A tryptophan near the start of the target's chain marked one edge of a broad, largely helical site, rich in nonpolar side chains and bordered by glutamates. The target was a transcriptional regulator from Burkholderiales, possibly just one domain of it, and the binder was a 77-residue minibinder. Every structure and binding effect described here was computed, and none was measured.

Target sequence: MAKPHDLHLFDWNKMIDSFHKESDRGAAVLVGGFVENYLGVYLQSLVVDLKVAEDLFQAVGPLSSFNQRIAVARAFGFISKGDYDDLNLIRRIRNHFAHHPLEASFSASPVAQLATRLSEQKTASESHLNSLEERNKLAYLYSCAQLCGRLHLRMEKREKAAEETRR

Starting binder, the first working design: MKEFLKKVRAALFGFVVFVLYIIAKDFGIPKKIKKKIEKRIEELEKKGVSKITGEDIQNLLDKARELLKENKKLKEQ

The two are predicted to dock like this:
Amino acid sequence: MAKPHDLHLFDWNKMIDSFHKESDRGAAVLVGGFVENYLGVYLQSLVVDLKVAEDLFQAVGPLSSFNQRIAVARAFGFISKGDYDDLNLIRRIRNHFAHHPLEASFSASPVAQLATRLSEQKTASESHLNSLEERNKLAYLYSCAQLCGRLHLRMEKREKAAEETRR
Amino acid sequence: MKEFLKKVRAALFGFVVFVLYIIAKDFGIPKKIKKKIEKRIEELEKKGVSKITGEDIQNLLDKARELLKENKKLKEQ
Repeated sequence: MAKPHDLHLFDWNKMIDSFHKESDRGAAVLVGGFVENYLGVYLQSLVVDLKVAEDLFQAVGPLSSFNQRIAVARAFGFISKGDYDDLNLIRRIRNHFAHHPLEASFSASPVAQLATRLSEQKTASESHLNSLEERNKLAYLYSCAQLCGRLHLRMEKREKAAEETRR
Repeated sequence: MKEFLKKVRAALFGFVVFVLYIIAKDFGIPKKIKKKIEKRIEELEKKGVSKITGEDIQNLLDKARELLKENKKLKEQ
């Protein structure tokens, strides 16, 4: 069984209780950070020997960063091209908010231009939100959630198939 | 692997609830829609976190998406 700290999981109940004052930057960084961690969890689920692979995910390892995880996942076909595109957009948006705390917004360049390309932009456009900032934030948040959901389904289907082969 | 997937499943459910909470709180979404999303979350919580599947989570997200597009019920009134 994988060690608990290798899963990079959050206590979301505590986060919800304290979150109601969080800025757009905080939301973007926290939600994008979860996607980075969840992609790591997804890649760990593909590993045969977690002990041997442990160093891959440590600092300076080949799976230690968001962009490395995305590249490896796509290069080996563990994610679709659409997921690859969404992940890179999410990474760039999260990084922009992290590095530009005073001026980053969902309505300003470059975040606005990146968010327009997210897979869930249609959901945001159809939600009747009035501002560009709100629509782009919704597209970002929903793309993050949906992407993690898709990765989870793949893990479950893979485990179900592996169980059937052992029988 | 089953213990691994149980922990991952719980974390993903918490993450999805967190995202939906942000959306419901920070955006001008009608109160009726907020309550419908919250009701679906409560139904899954009552089921028990260990029993929530990836399909349950996808259905929650799909239902939330349909509710976020929601003007059909309001237009029919």

Predicted binding by the Lys2Pro and Val8Ala candidate surpassed that of the working design. In the binder's opening loop, proline gave up a salt bridge to target Glu163. In helix 1, alanine let go of target Val41 and His152 but stayed against Tyr38 and added a backbone hydrogen bond to it. A smaller side chain may have let the helix settle closer, though neither mutation was tested alone. Both were carried forward.

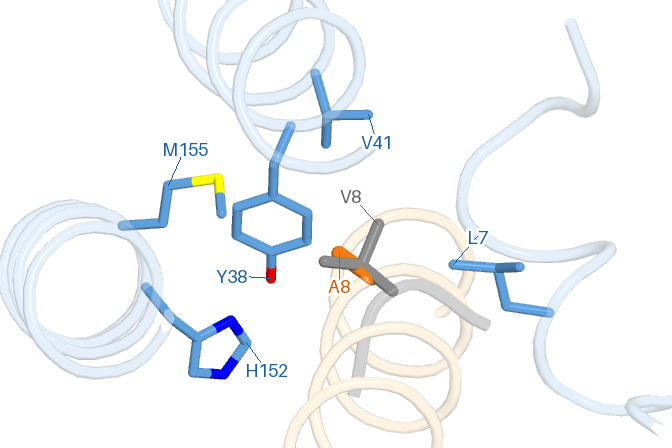
Val8Ala beside target Tyr38, Val41 and His152, with the old side chain gray, the new one orange and target residues blue. The close-ups each come from a single predicted structure, whose polar contacts are dashed; the description keeps to bonds found in a majority of the models.

The call for Phe15Gly with Leu68Ile was that predicted binding went down. The binder's Phe15, in helix 1, had filled a pocket lined by target Val31, Phe34, Cys144, Ala145 and Cys148, whereas glycine only grazed Phe34. The new isoleucine in helix 3 rested on target Tyr142. An emptied pocket, along with glycine's poor fit in helices, was the likelier cause.

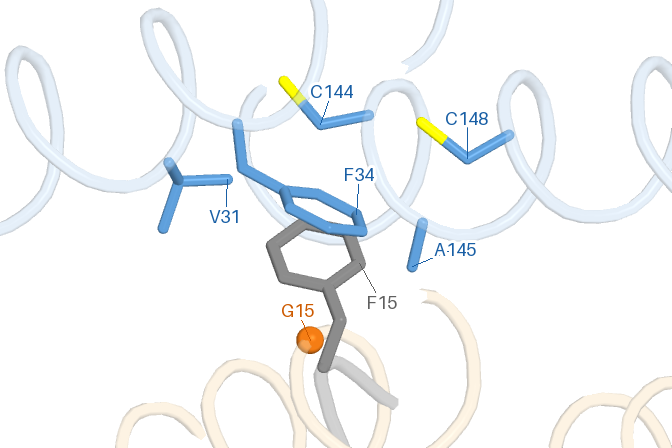
Phe15Gly among target Val31, Phe34, Cys144, Ala145 and Cys148.

Next came Ala8Leu, Val17Ala and Leu61Met, and the predicted verdict was neutral. Leucine reached target Val41, His152 and Met155 but lost the backbone bond to Tyr38. Alanine withdrew from target Trp12, while methionine in helix 3 kept most of its predecessor's contacts. Position 8 apparently had room for a larger residue, but the working design stood.

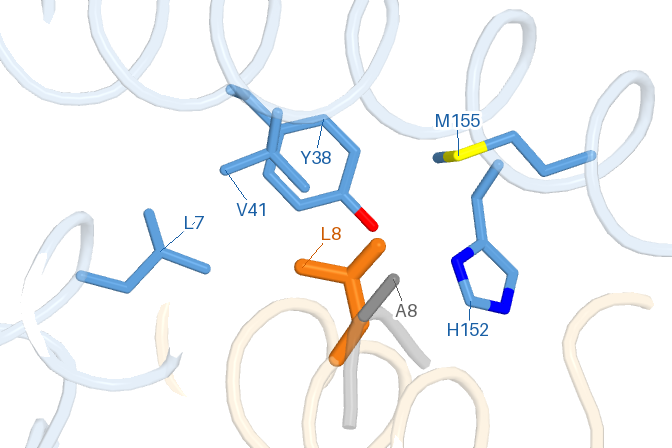
Ala8Leu with target Tyr38, Val41, His152 and Met155.

The Phe4Trp, Ala64Val and Arg65Lys candidate was predicted to outdo the working design. Tryptophan in helix 1 traded target Val41 and Gln44 for Met155 while keeping Ser45. In helix 3, valine, like alanine, only brushed target Tyr142. Lysine preserved the salt bridge to target Glu120 and lay along Thr123 and Tyr142, without arginine's hydrogen bonds. A broad ring against methionine plausibly helped, but the credit could not be divided. All three joined the working design.

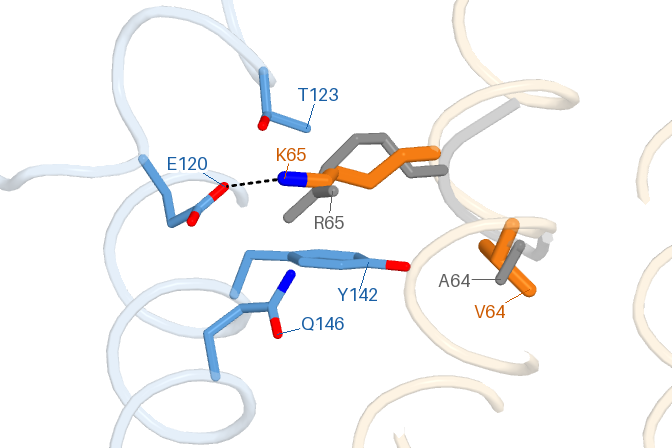
Arg65Lys and Ala64Val near target Glu120, Thr123 and Tyr142.

For Lys35Asn with Glu38Lys, predicted binding was flat. Both positions lay in the binder's helix 2 and made no lasting contact with the target before or after, which probably explained why even a charge reversal mattered little.

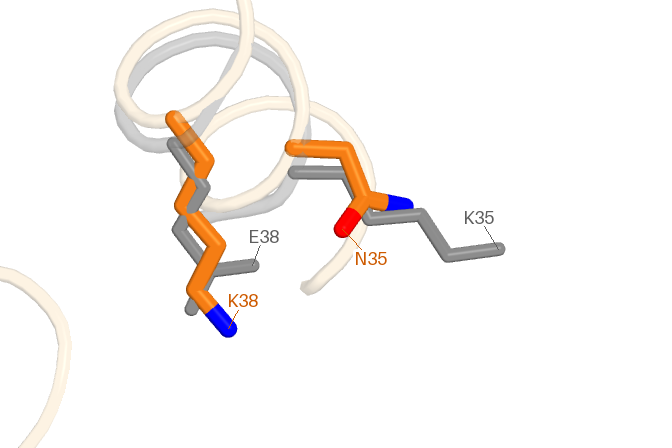
Lys35Asn and Glu38Lys, with no target residue close enough to be drawn.

Gly14Glu with Asn59Asp drew a neutral prediction. Position 14 in helix 1 skimmed target Trp12 with either residue, and position 59 in helix 3 stayed clear of the target. Neither acid found a steady partner.

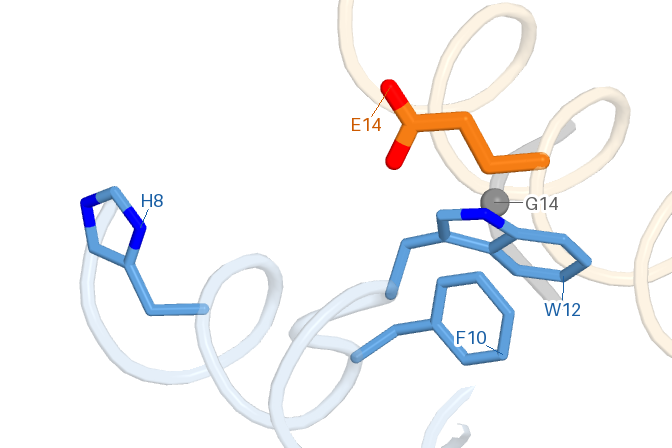
Gly14Glu near target His8, Phe10 and Trp12.

Modelled binding with Asp26Glu, Phe27Leu and Lys69Tyr resembled that of the working design. Glutamate dropped the salt bridge to target Lys137 and leaned on Phe19. Leucine, in the loop after helix 1, retained most of the patch around target Leu129 and Leu138. Tyrosine in helix 3 replaced a salt bridge to target Glu126 with packing on it and Thr123. These salt bridges seemed replaceable, perhaps because water competes for exposed charges.

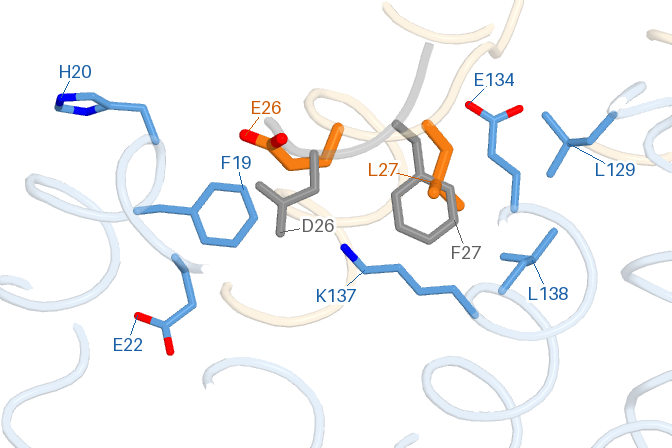
Phe27Leu and Asp26Glu near target Phe19, Leu129, Lys137 and Leu138.

The forecast for Gly14Glu, Tyr21Asn and Lys63Tyr was also flat. Glutamate now rested on target Trp12, and position 63 remained out of contact. Asparagine in helix 1 abandoned the tyrosine's hold on target Ile16 and Phe19, suggesting that this contact was dispensable or its loss was offset.

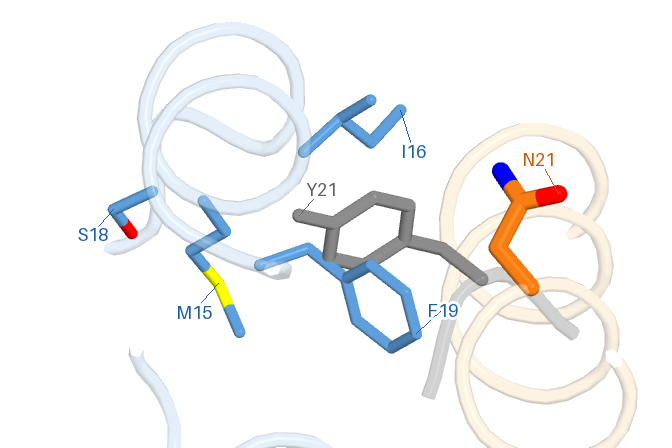
Tyr21Asn beside target Ile16 and Phe19.

Lys7Ser, Leu68Arg and Leu74Val together brought a predicted loss. Only position 68 touched the target, where arginine exchanged packing on Leu138 for a hydrogen bond to Ser127. The binder's Gly28 and Leu61 also lost backbone bonds to the target. Leucine may have suited this spot in shape as well as greasiness, since the isoleucine candidate had also fallen behind, though neither change was isolated.

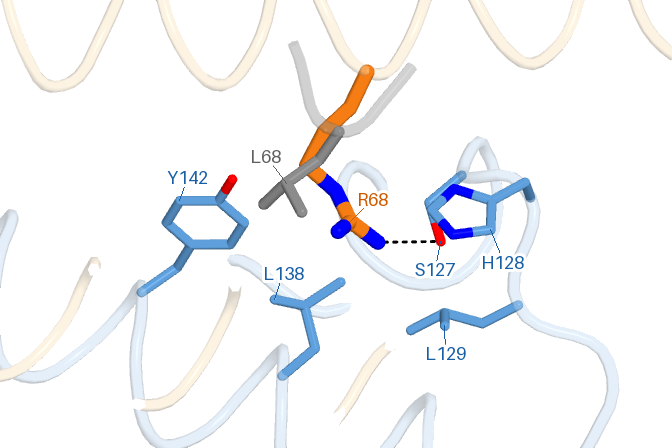
Leu68Arg near target Ser127, Leu138 and Tyr142.

The Ile29Leu and Asn59Asp candidate was computed to bind about as well as the working design. The loop leucine sat more firmly on target Leu129, and aspartate again touched nothing. The binder's Asp26 lost its salt bridge to target Lys137, so small effects may have cancelled.

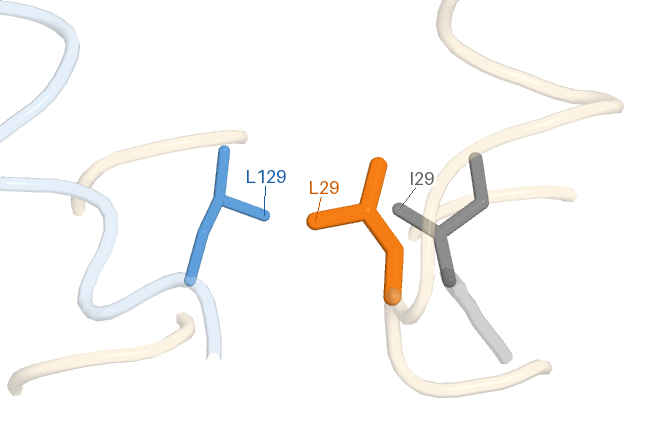
Ile29Leu beside target Leu129.

With Met1Asn, Phe15His and Gln58Thr, predicted binding fell. Asparagine left target Glu156, and threonine in helix 3 swapped a hydrogen bond to target Gln146 for packing on Gly149. Histidine kept only Phe34 from the target's pocket. As with glycine, lost nonpolar burial seemed a likely cause, since a smaller, polar ring is a poor substitute for phenylalanine.

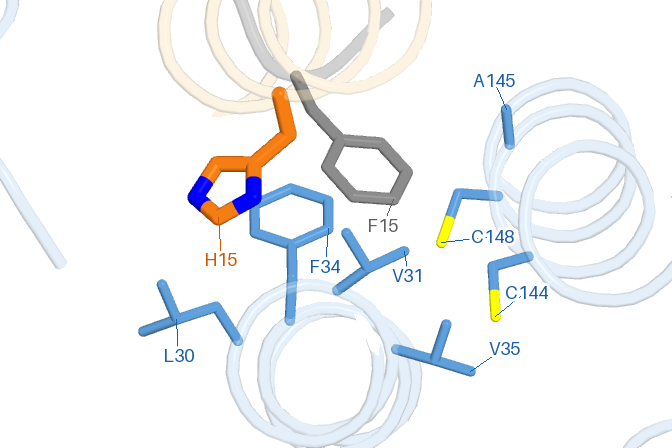
Phe15His among target Val31, Phe34, Cys144 and Cys148.

The verdict on Leu5Thr, Tyr21Phe and Leu61Met was a predicted loss. The binder's Leu5, in helix 1, had spanned target His152, Met155, Glu156 and Glu159, but threonine held only Glu159, with a hydrogen bond. Phenylalanine shifted from target Ile16 toward Trp12 and Met15, and methionine preserved its position's contacts. Because Leu61Met had appeared in a neutral candidate, and position 21 had tolerated asparagine, suspicion fell mainly on Leu5Thr.

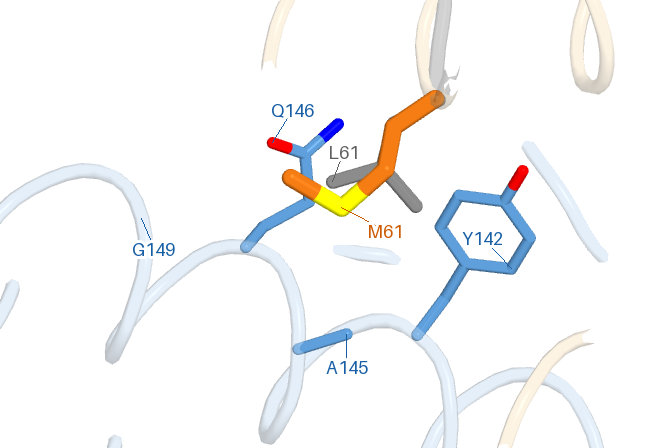
Leu61Met beside target Tyr142, Ala145 and Gln146.

Predicted binding with Leu12Arg, Phe15Trp and Tyr21Leu trailed far behind that of the working design. Arginine in helix 1 hydrogen-bonded to target Tyr38 and His152 but lost Cys148. Tryptophan touched target Pro4 and Phe34, leaving the rest of the pocket, and leucine lay on target Trp12 and Ile16. A charge in a nonpolar seat and an oversized ring may together have dislodged the helix, as the binder's Leu5 and Ala8 also lost contacts.

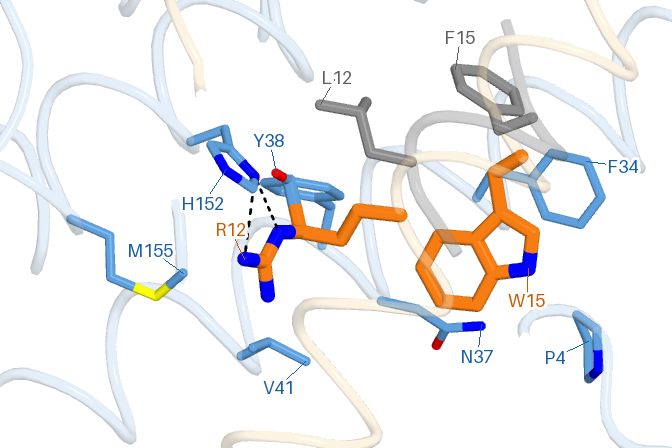
Phe15Trp and Leu12Arg near target Phe34, Tyr38 and His152.

The call for Arg9Gln, Glu45Ala and Val64Glu was lower predicted binding. Glutamine in helix 1 kept arginine's packing on target His152, position 45 stayed out of contact, and glutamate gained a hydrogen bond to target Tyr142. These contacts did not explain the decline, though added negative charge may have been unwelcome near the target's glutamates.

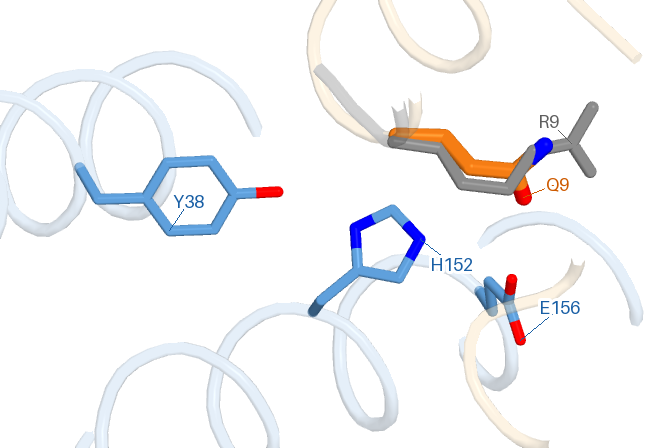
Arg9Gln near target Tyr38, His152 and Glu156.

Leu5Lys with Leu74Lys registered a predicted loss. Position 74 touched nothing on the target either way. Lysine at position 5 formed a salt bridge to target Glu159 but surrendered leucine's packing, and the binder's Trp4 slipped off target Met155. As with threonine, a polar link apparently could not replace a well-seated leucine.

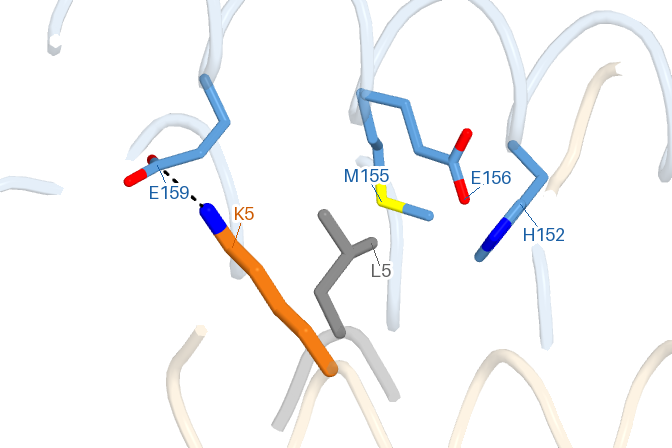
Leu5Lys near target His152, Met155, Glu156 and Glu159.

The Met1Trp, Trp4Ile and Leu12Phe candidate fell short of the working design in predicted binding. The new tryptophan took over target Ser45 and Met155, while isoleucine made no steady contact. Phenylalanine kept leucine's partners and added target Gly149, but the binder's Leu5 lost target His152. Crowding at position 12 or a poorly anchored ring at the chain's end could have been responsible.

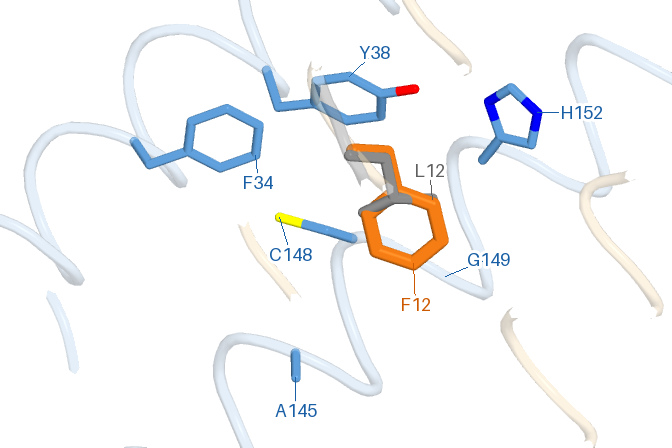
Leu12Phe among target Tyr38, Cys148, Gly149 and His152.

For Phe18Tyr, Ile22Gln and Glu76Pro, predicted binding held level. In helix 1, tyrosine kept target Trp12 and Val31 and added Met15 and Phe19, while glutamine loosened the contact with target Leu141. Proline in the tail stayed clear of the target. A gain and a loss may have balanced.

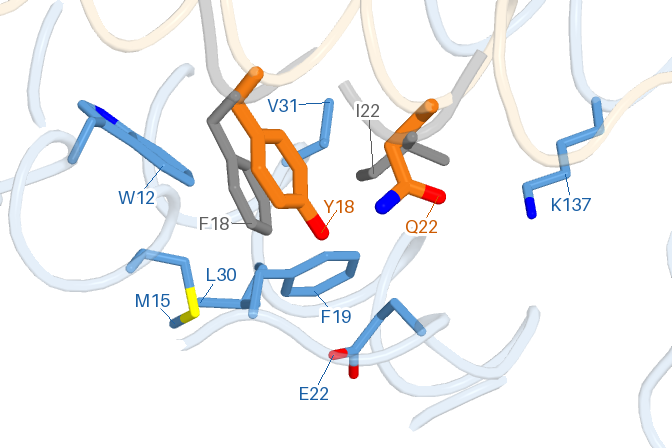
Phe18Tyr and Ile22Gln near target Trp12, Met15, Phe19 and Val31.

The best design overall carried Lys2Pro, Phe4Trp, Val8Ala, Ala64Val and Arg65Lys. It was predicted to bind far better than the starting binder, with a confidently modelled interface.

Final binder: MPEWLKKARAALFGFVVFVLYIIAKDFGIPKKIKKKIEKRIEELEKKGVSKITGEDIQNLLDKVKELLKENKKLKEQ

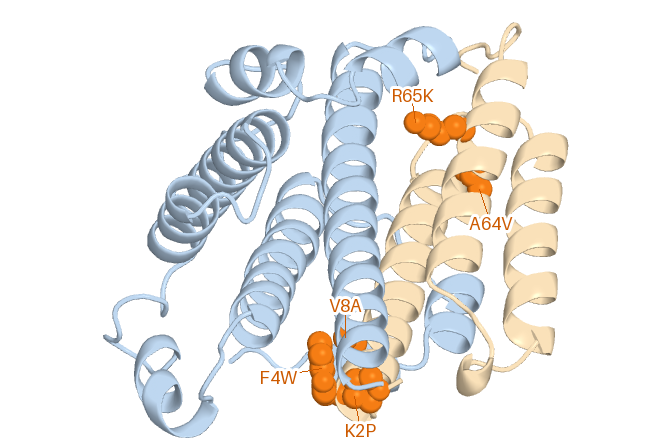
The final complex, with the target pale blue, the binder pale orange and side chains that differ from the start as orange spheres.

Taken together, the predictions favored a nonpolar face on the binder's helix 1, although most of the evidence came from grouped mutations. At its center were Phe15 in the pocket between target Val31, Phe34 and Cys148, Leu12 against target Tyr38, and Leu5 across target His152 and Met155. Tryptophan at position 4 and alanine at position 8 suited the same end, while position 18 accepted phenylalanine or tyrosine beside target Trp12. In helix 3, the models favored leucine or methionine at position 61 near target Tyr142, lysine at 65 by target Glu120, and leucine at 68 on target Leu138. Positions 21, 26, 27 and 69 appeared more forgiving. The predictions argued against shrinking, enlarging or adding polarity to Phe15, and against trading the packing of Leu5, Leu12 or Leu68 for a hydrogen bond or a charge.